# Mutations at the interface between a minibinder and YncA

The surface covered by the binder on YncA, an L-amino acid N-acyltransferase from Paenibacillaceae, ran along a largely acidic helix. It took in the hydrophobic loop preceding that helix, parts of several strands, and a second loop bearing a histidine and an arginine.

Target sequence: MGHYNKIHFTDKRGRDIVLRAATSADAEQVLAYNRSIFQEAPYLLTTLEEFTITAEDERRWIEDIQQDPDSLILIAIYEGEVAGFLDFQRGHRRRIAHTGSFSINIRRDLRGGGLGTRMLQELITWATARPELEKIWLQVFATNQPAISLYESQGFVQDSLMEKQIKLENGEYVDLVGMGLLLPPKTGEENKG

The starting binder was a 92-residue, four-helix protein that met this surface mainly through helices 2 and 3.

Starting sequence: GEREEVIKLLQKILDTDNPKEIKAYIDQIFDILERFREETKGSKDKEDEELRALFREARHELSTIVQDFAKDAIYTMKNLKEDIASIKRALE

Predicted structure:
């Protein structure tokens, strides 16, 4: 996992947050956190009952990310518990290794205090310092306008659309939007020209 | 050998849409990958070194698939099948 200096900050609502890289010791808390997020998001394609993951699955995954200096799992800790989660993974194949994709979610009671914006900014700063990374990207439901607006506010632009990619249980379709941020060129690379 | 056993399990994943069966096959693959790593630890045989590297990559990709399929509202069965097929091709 790439190096990340732990930070402490107070959100807009006065809550004391620690942001740090995850380790395999966090596996049980990460599992509990993810289960709580799944219960809040009934539109997920896979339910916990259909595809059950375990603490060993979480531990294994975090361990694998710990071996990749160009990937990052960032967790937000509030009152000793995981309150936010961001995972960024570099493309594993040579032709896409200049890119990485990520996801971010925030525990419901911590939303609206700026934590999501802060975690995204921390990712952008971290990724910009990596010489191997040139683009970071994500996919989001077209109906998730708050998330899209957040990404646009940080310089992300839509670069793809997959129409009717998701079919909900009620028969309605949702388009899938891809958004990307091209990272600034590294100083040495600009001067080589 | 272990390589062929893993390839067969990957094919079983491609042949089912049952998420519980998919998880069970992935768990069997993880067991094989870990056993091979332990049994070949310290081996300098070129074939063992090459297969350990392939298995390390497969383990990483499978671990990511498990997380994405369980947690990511936009990661679909189609994405899973494409990623599994890619792992299988890399081992063949």
């Amino acid at each position: 996992m790439g190096h990340y200096n732990k930070i402490h900050f107070t959100d807009k609502r006065g809550r004391d947050i620690v942001l740090r890289a995850a380790t395999s010791a966090d596996a049980e808390q990460v599992l509990a956190y993810n289960r709580s997020i799944f219960q809040e998001a009934p539109y997920l394609l896979t339910t916990l009952e259909e595809f059950t993951i375990t603490a060993e699955d979480e531990r294994r995954w975090i361990e694998d990310i710990q071996q990749d200096p160009d990937s990052l799992i960032l967790i937000a800790i509030y009152e000793g518990e995981v309150a936010g989660f961001l995972d960024f993974q570099r493309g594993h194949r040579r032709r896409i290794a200049h890119t990485g994709s990520f996801s971010i979610n925030i525990r419901r009671d911590l939303r609206g205090g700026g934590l999501g914006t802060r975690m995204l900014q921390e990712l952008i700063t971290w990724a910009t310092a990596r010489p191997e990374l040139e683009k970071i990207w994500l996919q989001v439901f077209a109906t998730n306008q708050p998330a899209i607006s957040l990404y646009e506010s940080q310089g992300f632009v839509q670069d793809s659309l997959m129409e009717k990619q998701i079919k909900l249980e009620n028969g309605e379709y949702v388009d899938l939007v891809g958004m990307g941020l091209l990272l600034p060129p590294k100083t040495g690379e600009e001067n080589k020209g | 050998g272990e390589r062929e056993e893993v390839i067969k399990l990957l094919q079983k994943i491609l042949d089912t849409d049952n998420p519980k069966e998919i998880k069970a096959y992935i768990d069997q693959i993880f067991d094989i990958l870990e056993r091979f790593r332990e049994e070949t630890k310290g081996s300098k045989d070129k074939e063992d070194e090459e297969l350990r590297a392939l298995f390390r990559e497969a383990r990483h990709e499978l671990s990511t698939i498990v997380q994405d399929f369980a947690k990511d509202a936009i990661y679909t069965m189609k994405n899973l099948k494409e990623d599994i097929a890619s792992i299988k091709r890399a081992l063949e």

All structures and outcomes described here were predicted by computation, and none was measured experimentally. Each mutant was made from, and compared with, the best design so far, called the incumbent.

## I74V

Binder I74, in the loop after helix 3, rested against target Q139, F141 and L176. Shortening it to valine left predicted binding about the same, and the starting design remained the incumbent. V74 still reached Q139 and L176 but not F141, suggesting that this particular contact contributed little.

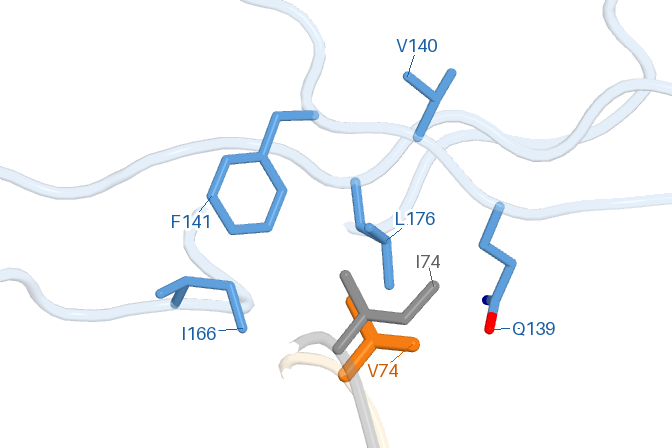
I74V, with the old side chain in gray, the new one in orange, and target residues including Q139, F141 and L176 in blue. In every panel, a dashed line is a polar contact in that particular model; only those that persist from model to model count as bonds in the text.

## S63G + Q67G + A70M

On binder helix 3, S63 and Q67 lay against target W61 and hydrogen-bonded to target D64 and E58, respectively, while A70 touched target F51 and I53. The triple mutant was a far poorer predicted binder and was discarded. It could not be placed reliably on the target. The glycines removed hydrogen-bonding groups and may have loosened the helix, and methionine may have been too bulky, but these effects were not separated.

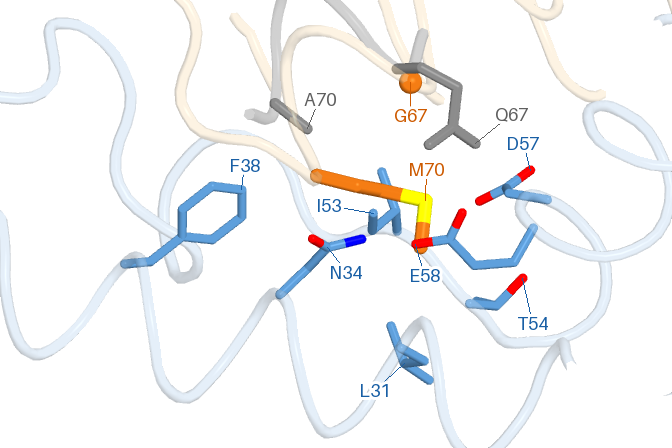
A70M and Q67G, shown with target N34, F38, I53, D57 and E58.

## F30R

F30, on binder helix 2, leaned on target R60. With arginine in its place, predicted binding was far weaker, so phenylalanine stayed. R30 formed a salt bridge with target D57 but also put a positive charge against R60, and binder R59 lost its contacts with target R60 and E63. Repulsion and the loss of the aromatic ring probably outweighed the new bridge.

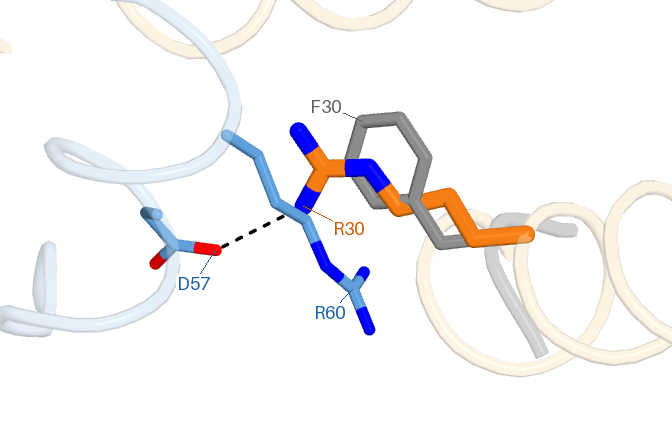
F30R beside target D57 and R60.

## F30W + Q67F + A73P

Binder F30 touched target R60, Q67 engaged target E58 and W61, and the loop residue A73 met target L44. Mutating all three gave a far poorer predicted binder, which was set aside. The binder shifted, with W30 still on R60, F67 against target I53, D57, E58 and W61, and P73 against target L45 and L176. Trading the hydrogen bond to E58 for a nonpolar ring among acidic groups was one plausible cost.

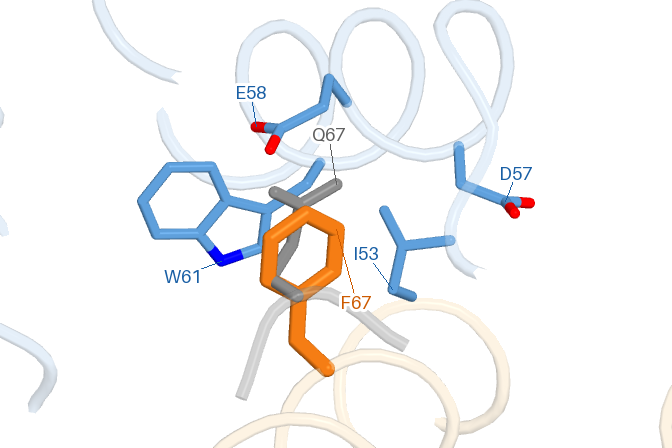
Q67F among target I53, D57, E58 and W61.

## V66H

V66, on binder helix 3, sat against target F51 and D57. Histidine made predicted binding far weaker and was rejected. No dependable binding arrangement emerged, possibly because a larger, polar ring could not occupy a space suited to a compact hydrophobic side chain.

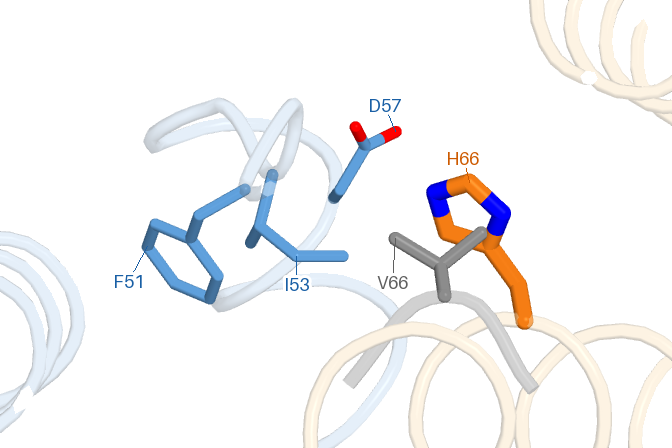
V66H with target F51, I53 and D57.

## D72E

The binder loop residue D72 only grazed target L44. Lengthening it to glutamate produced a poorer predicted binder, and the incumbent stood. E72 made marginal contact with target L44 and S103, a difference too small to explain the result.

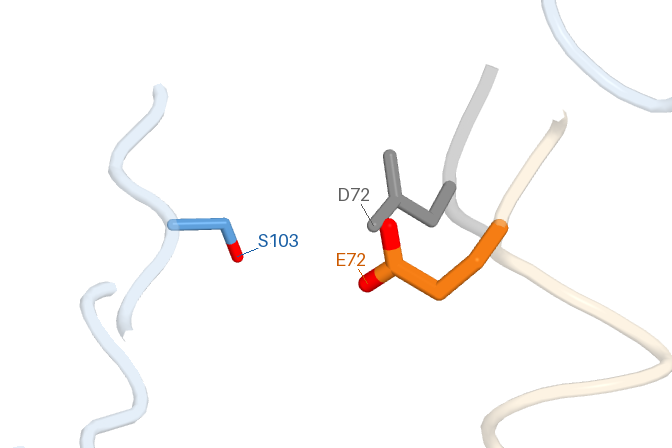
D72E near target S103.

## A73L

The methyl group of binder A73 contacted target L44. Predicted binding was weaker with leucine, which was not kept. Yet L73 reached target Y43, L44, Q139, F141 and L176, and binder D83 gained a salt bridge with target R93. More contact therefore did not mean a better design; accommodating the larger side chain may have strained the loop.

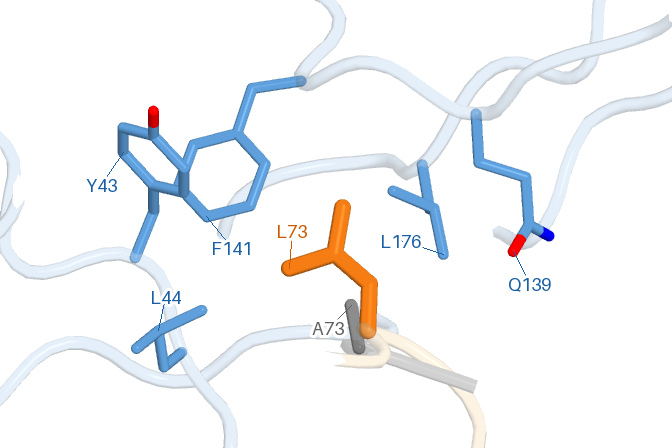
A73L with target Y43, L44, Q139, F141 and L176.

## E61R + D72L + A73Q

E61, on binder helix 3, brushed target H92 and R93, while binder D72 skimmed target L44 and A73 rested on it. This combination was a poorer predicted binder and was dropped. Neither R61 nor L72 held a lasting contact, although Q73 hydrogen-bonded to the backbone of target Y43 and touched target F141. An arginine near R93 or an exposed leucine could each have been unfavorable.

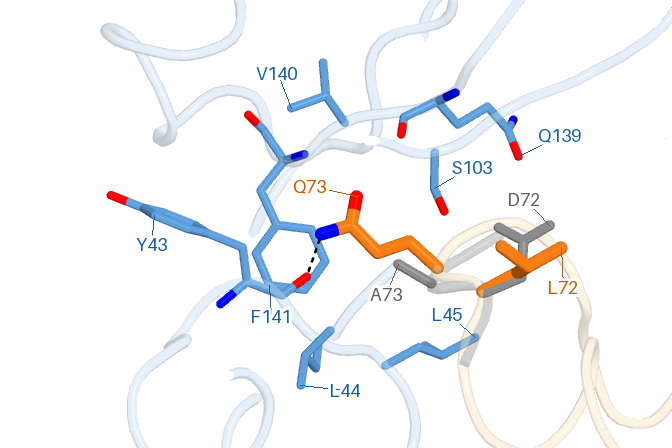
A73Q and D72L with target Y43, L44, S103 and F141.

## E61I + A73P + S86D

Binder E61 lay at the fringe of target H92 and R93, A73 touched target L44, and S86 on helix 4 hydrogen-bonded to R93. Predicted binding was stronger, and this mutant became the incumbent. I61 packed against H92, P73 kept the L44 contact, and D86 formed a salt bridge with R93; binder H60 also gained contact with target I65. The charge pair or a stiffer loop may have helped, though no mutation could be credited alone.

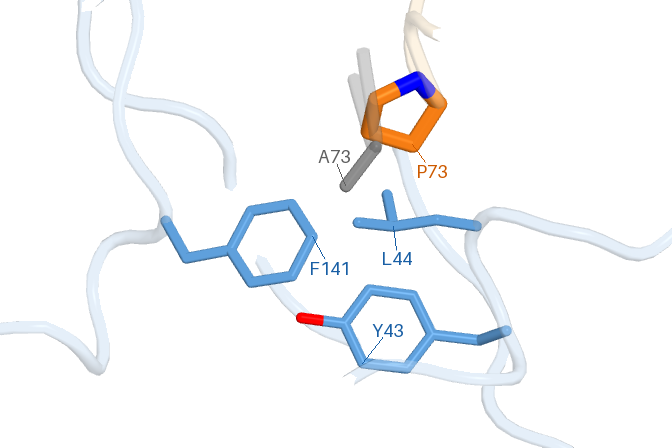
A73P with target Y43, L44 and F141.

## I61V

The newly adopted binder I61 lay against target H92. Valine made no appreciable difference to predicted binding, and isoleucine was retained. V61 had no persistent target contact, which implied that packing against H92 was not the main source of the preceding gain.

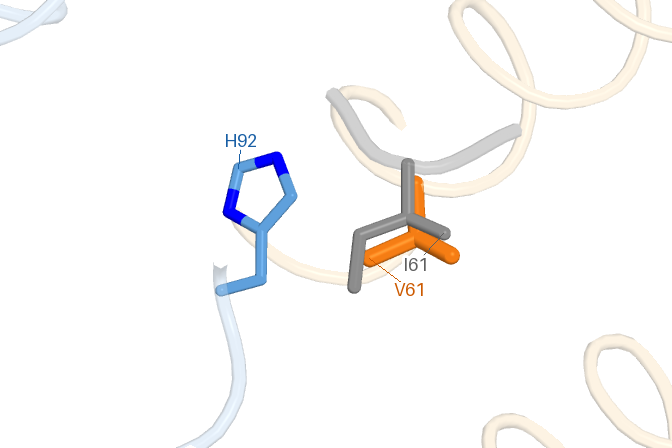
I61V beside target H92.

## R59H

R59, on binder helix 3, formed salt bridges with target E63 and D64 but also pressed against the like-charged target R60. The histidine mutant was a better predicted binder and took over as incumbent. H59 packed against R60 and D64 and hydrogen-bonded to D64, while binder E34 gained a salt bridge with R60. A mostly neutral ring probably relieved repulsion while preserving a polar link to the target helix.

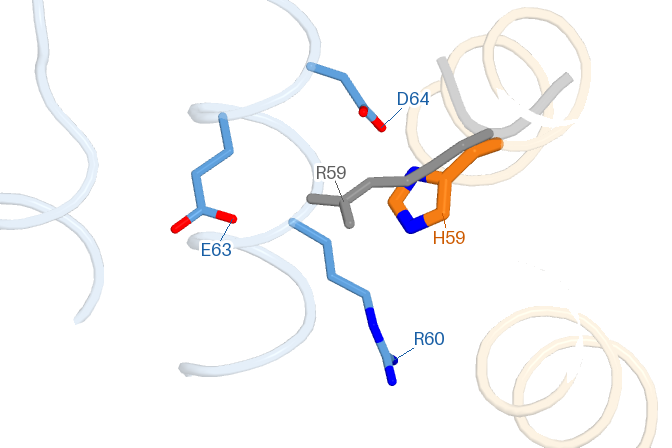
R59H with target R60, E63 and D64.

## E5Q

E5, on binder helix 1, had no regular partner on the target. Predicted binding was essentially unchanged by glutamine, which was not carried forward. Q5 likewise stayed clear of the target, as expected for a position outside the interface.

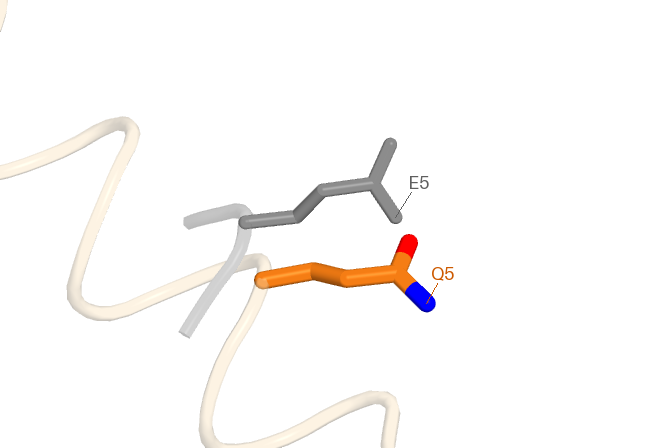
E5Q, with no target residue near enough to be drawn.

## E34D + D68K + D72N

E34, on binder helix 2, paired with target R60 while lying near the like-charged target E56. Binder D68, on helix 3, had no stable contact, and D72 scarcely reached target L44. The mutant was about as good a predicted binder as the incumbent and did not replace it. None of the new residues engaged the target consistently, so the E34 salt bridge appeared dispensable and was unlikely to explain the benefit of R59H.

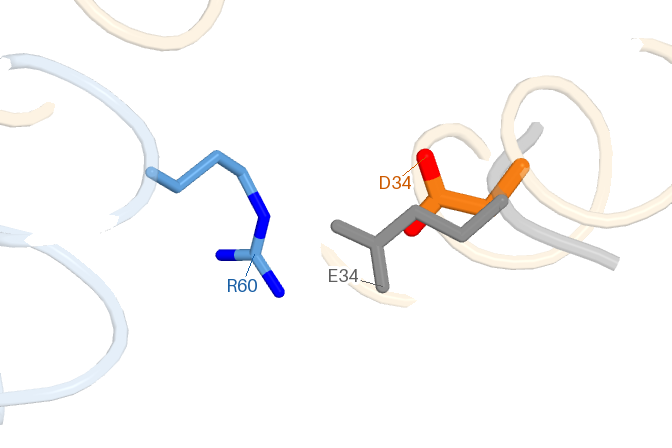
E34D near target R60.

## E57D

E57, on binder helix 3, made only glancing contact with target H92. Shortening it to aspartate left predicted binding level, and the incumbent was kept. The new side chain lost that contact, and binder V66 no longer touched target I53, apparently at little cost.

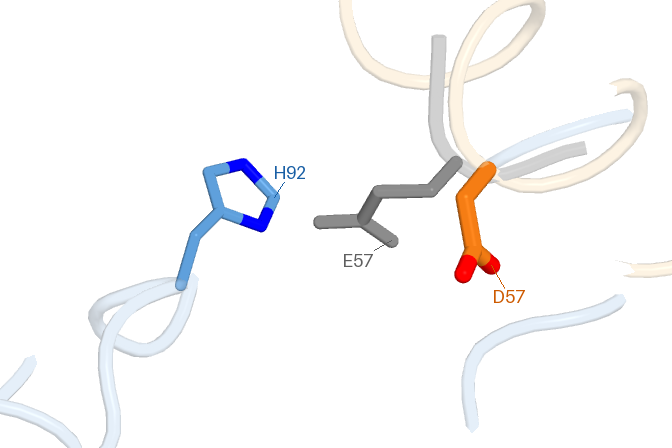
E57D near target H92.

## K20R + F30A + E34Q

On binder helix 2, K20 touched target E50 and shared a backbone hydrogen bond with it, while F30 and E34 both engaged target R60. Predicted binding became far weaker, and the mutations were discarded. R20 kept the E50 contacts and added a hydrogen bond to the backbone of target E49. A30 still touched R60, but Q34 hardly did, and binder H59 lost its hydrogen bond to target D64. Given F30R and the tolerance of E34D, loss of the aromatic ring was the likeliest cause, though it was not isolated.

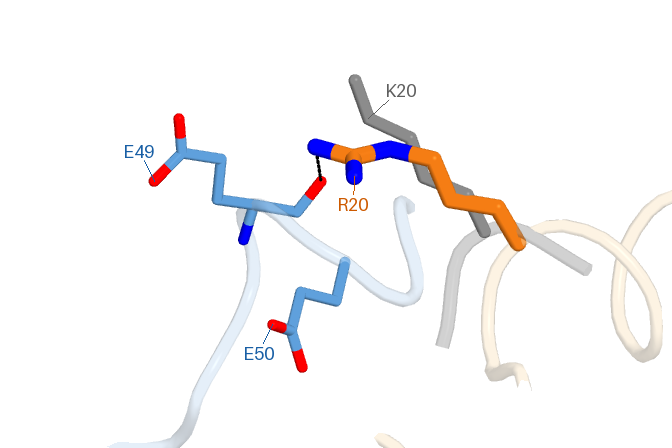
K20R with target E49 and E50.

## K20D + K23F + F69M

Binder K20 contacted target E50. K23 on helix 2 and F69 on helix 3 both lay against target F51, and K23 also formed a salt bridge with target D57. The mutant was a far poorer predicted binder and was not adopted. Its position on the target was uncertain. Removing two lysines and adding an aspartate may have made helix 2 too negative for this acidic surface, and packing around F51 may also have suffered.

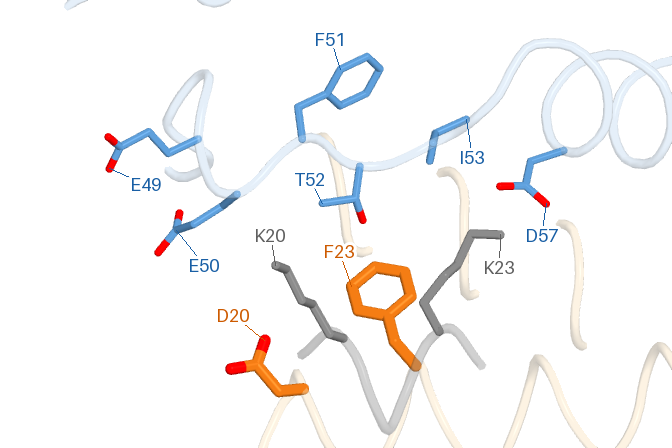
K23F and K20D with target E49, E50, F51 and D57.

## P19Y + F30W + F69Y

P19, on binder helix 2, touched target E50 and F51, binder F69 also met F51, and F30 lay on target R60. Enlarging all three left predicted binding far weaker, so the incumbent remained. In the shifted complex, W30 stayed on R60, Y19 lacked a steady partner, and Y69 only skimmed target T46. Binder K23 and V66 also lost F51. New hydrogen bonds to T46 seemingly could not compensate for the disrupted packing around that ring.

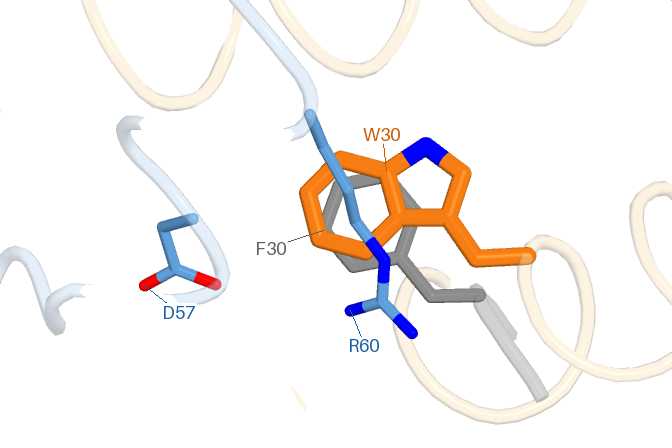
F30W with target D57 and R60.

## K23E + T64A + Q67R

Binder K23 contacted target F51 and D57, T64 on helix 3 hydrogen-bonded to target Q89, and Q67 engaged target E58 and W61. Together the mutations gave a far poorer predicted binder, which was rejected. No trustworthy model of its contacts was obtained. Charge reversal beside D57, loss of the threonine hydroxyl and crowding by arginine were all possible contributors.

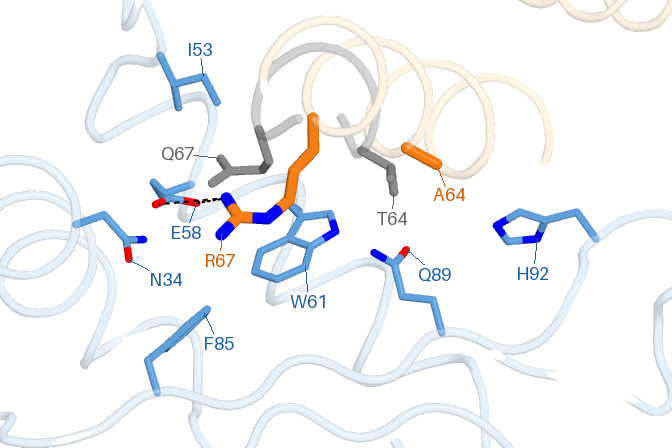
Q67R and T64A with target E58, W61, Q89 and H92.

## The resulting design and what the target favored

The best design carried R59H + E61I + A73P + S86D. It was a far better predicted binder than the starting design, and its interface was modelled with confidence.

Final sequence: GEREEVIKLLQKILDTDNPKEIKAYIDQIFDILERFREETKGSKDKEDEELRALFREAHHILSTIVQDFAKDPIYTMKNLKEDIADIKRALE

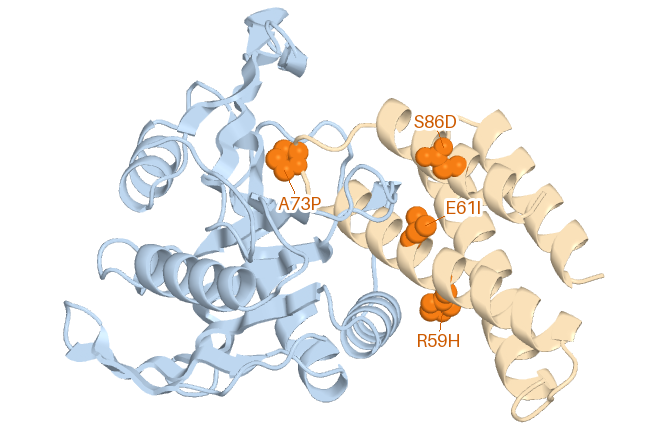
The final complex, with the target in pale blue, the binder in pale orange, and side chains that differ from the start as orange spheres.

The predictions favored a binder that surrounded target F51 with P19, K23, V66, F69 and A70 and laid F30 against target R60. Single mutations gave the clearest support for a compact hydrophobic residue at binder position 66 and for phenylalanine at 30. Around this packing, binder K23 and K71 paired with target D57 and E58, and binder S63, T64 and Q67 hydrogen-bonded to target D64, Q89 and E58, respectively, although none of these links was tested alone.

The preferred designs also had histidine rather than arginine at binder position 59 and, as a group, a nonpolar residue at 61, proline at 73 and aspartate at 86 facing target R93. Either isoleucine or valine served at 61 and 74. The predictions argued against positive charge beside target R60, larger side chains at binder position 73, glutamate at 72, and combinations that disturbed the F51 cluster or stripped helix 3 of its hydrogen bonds to the target.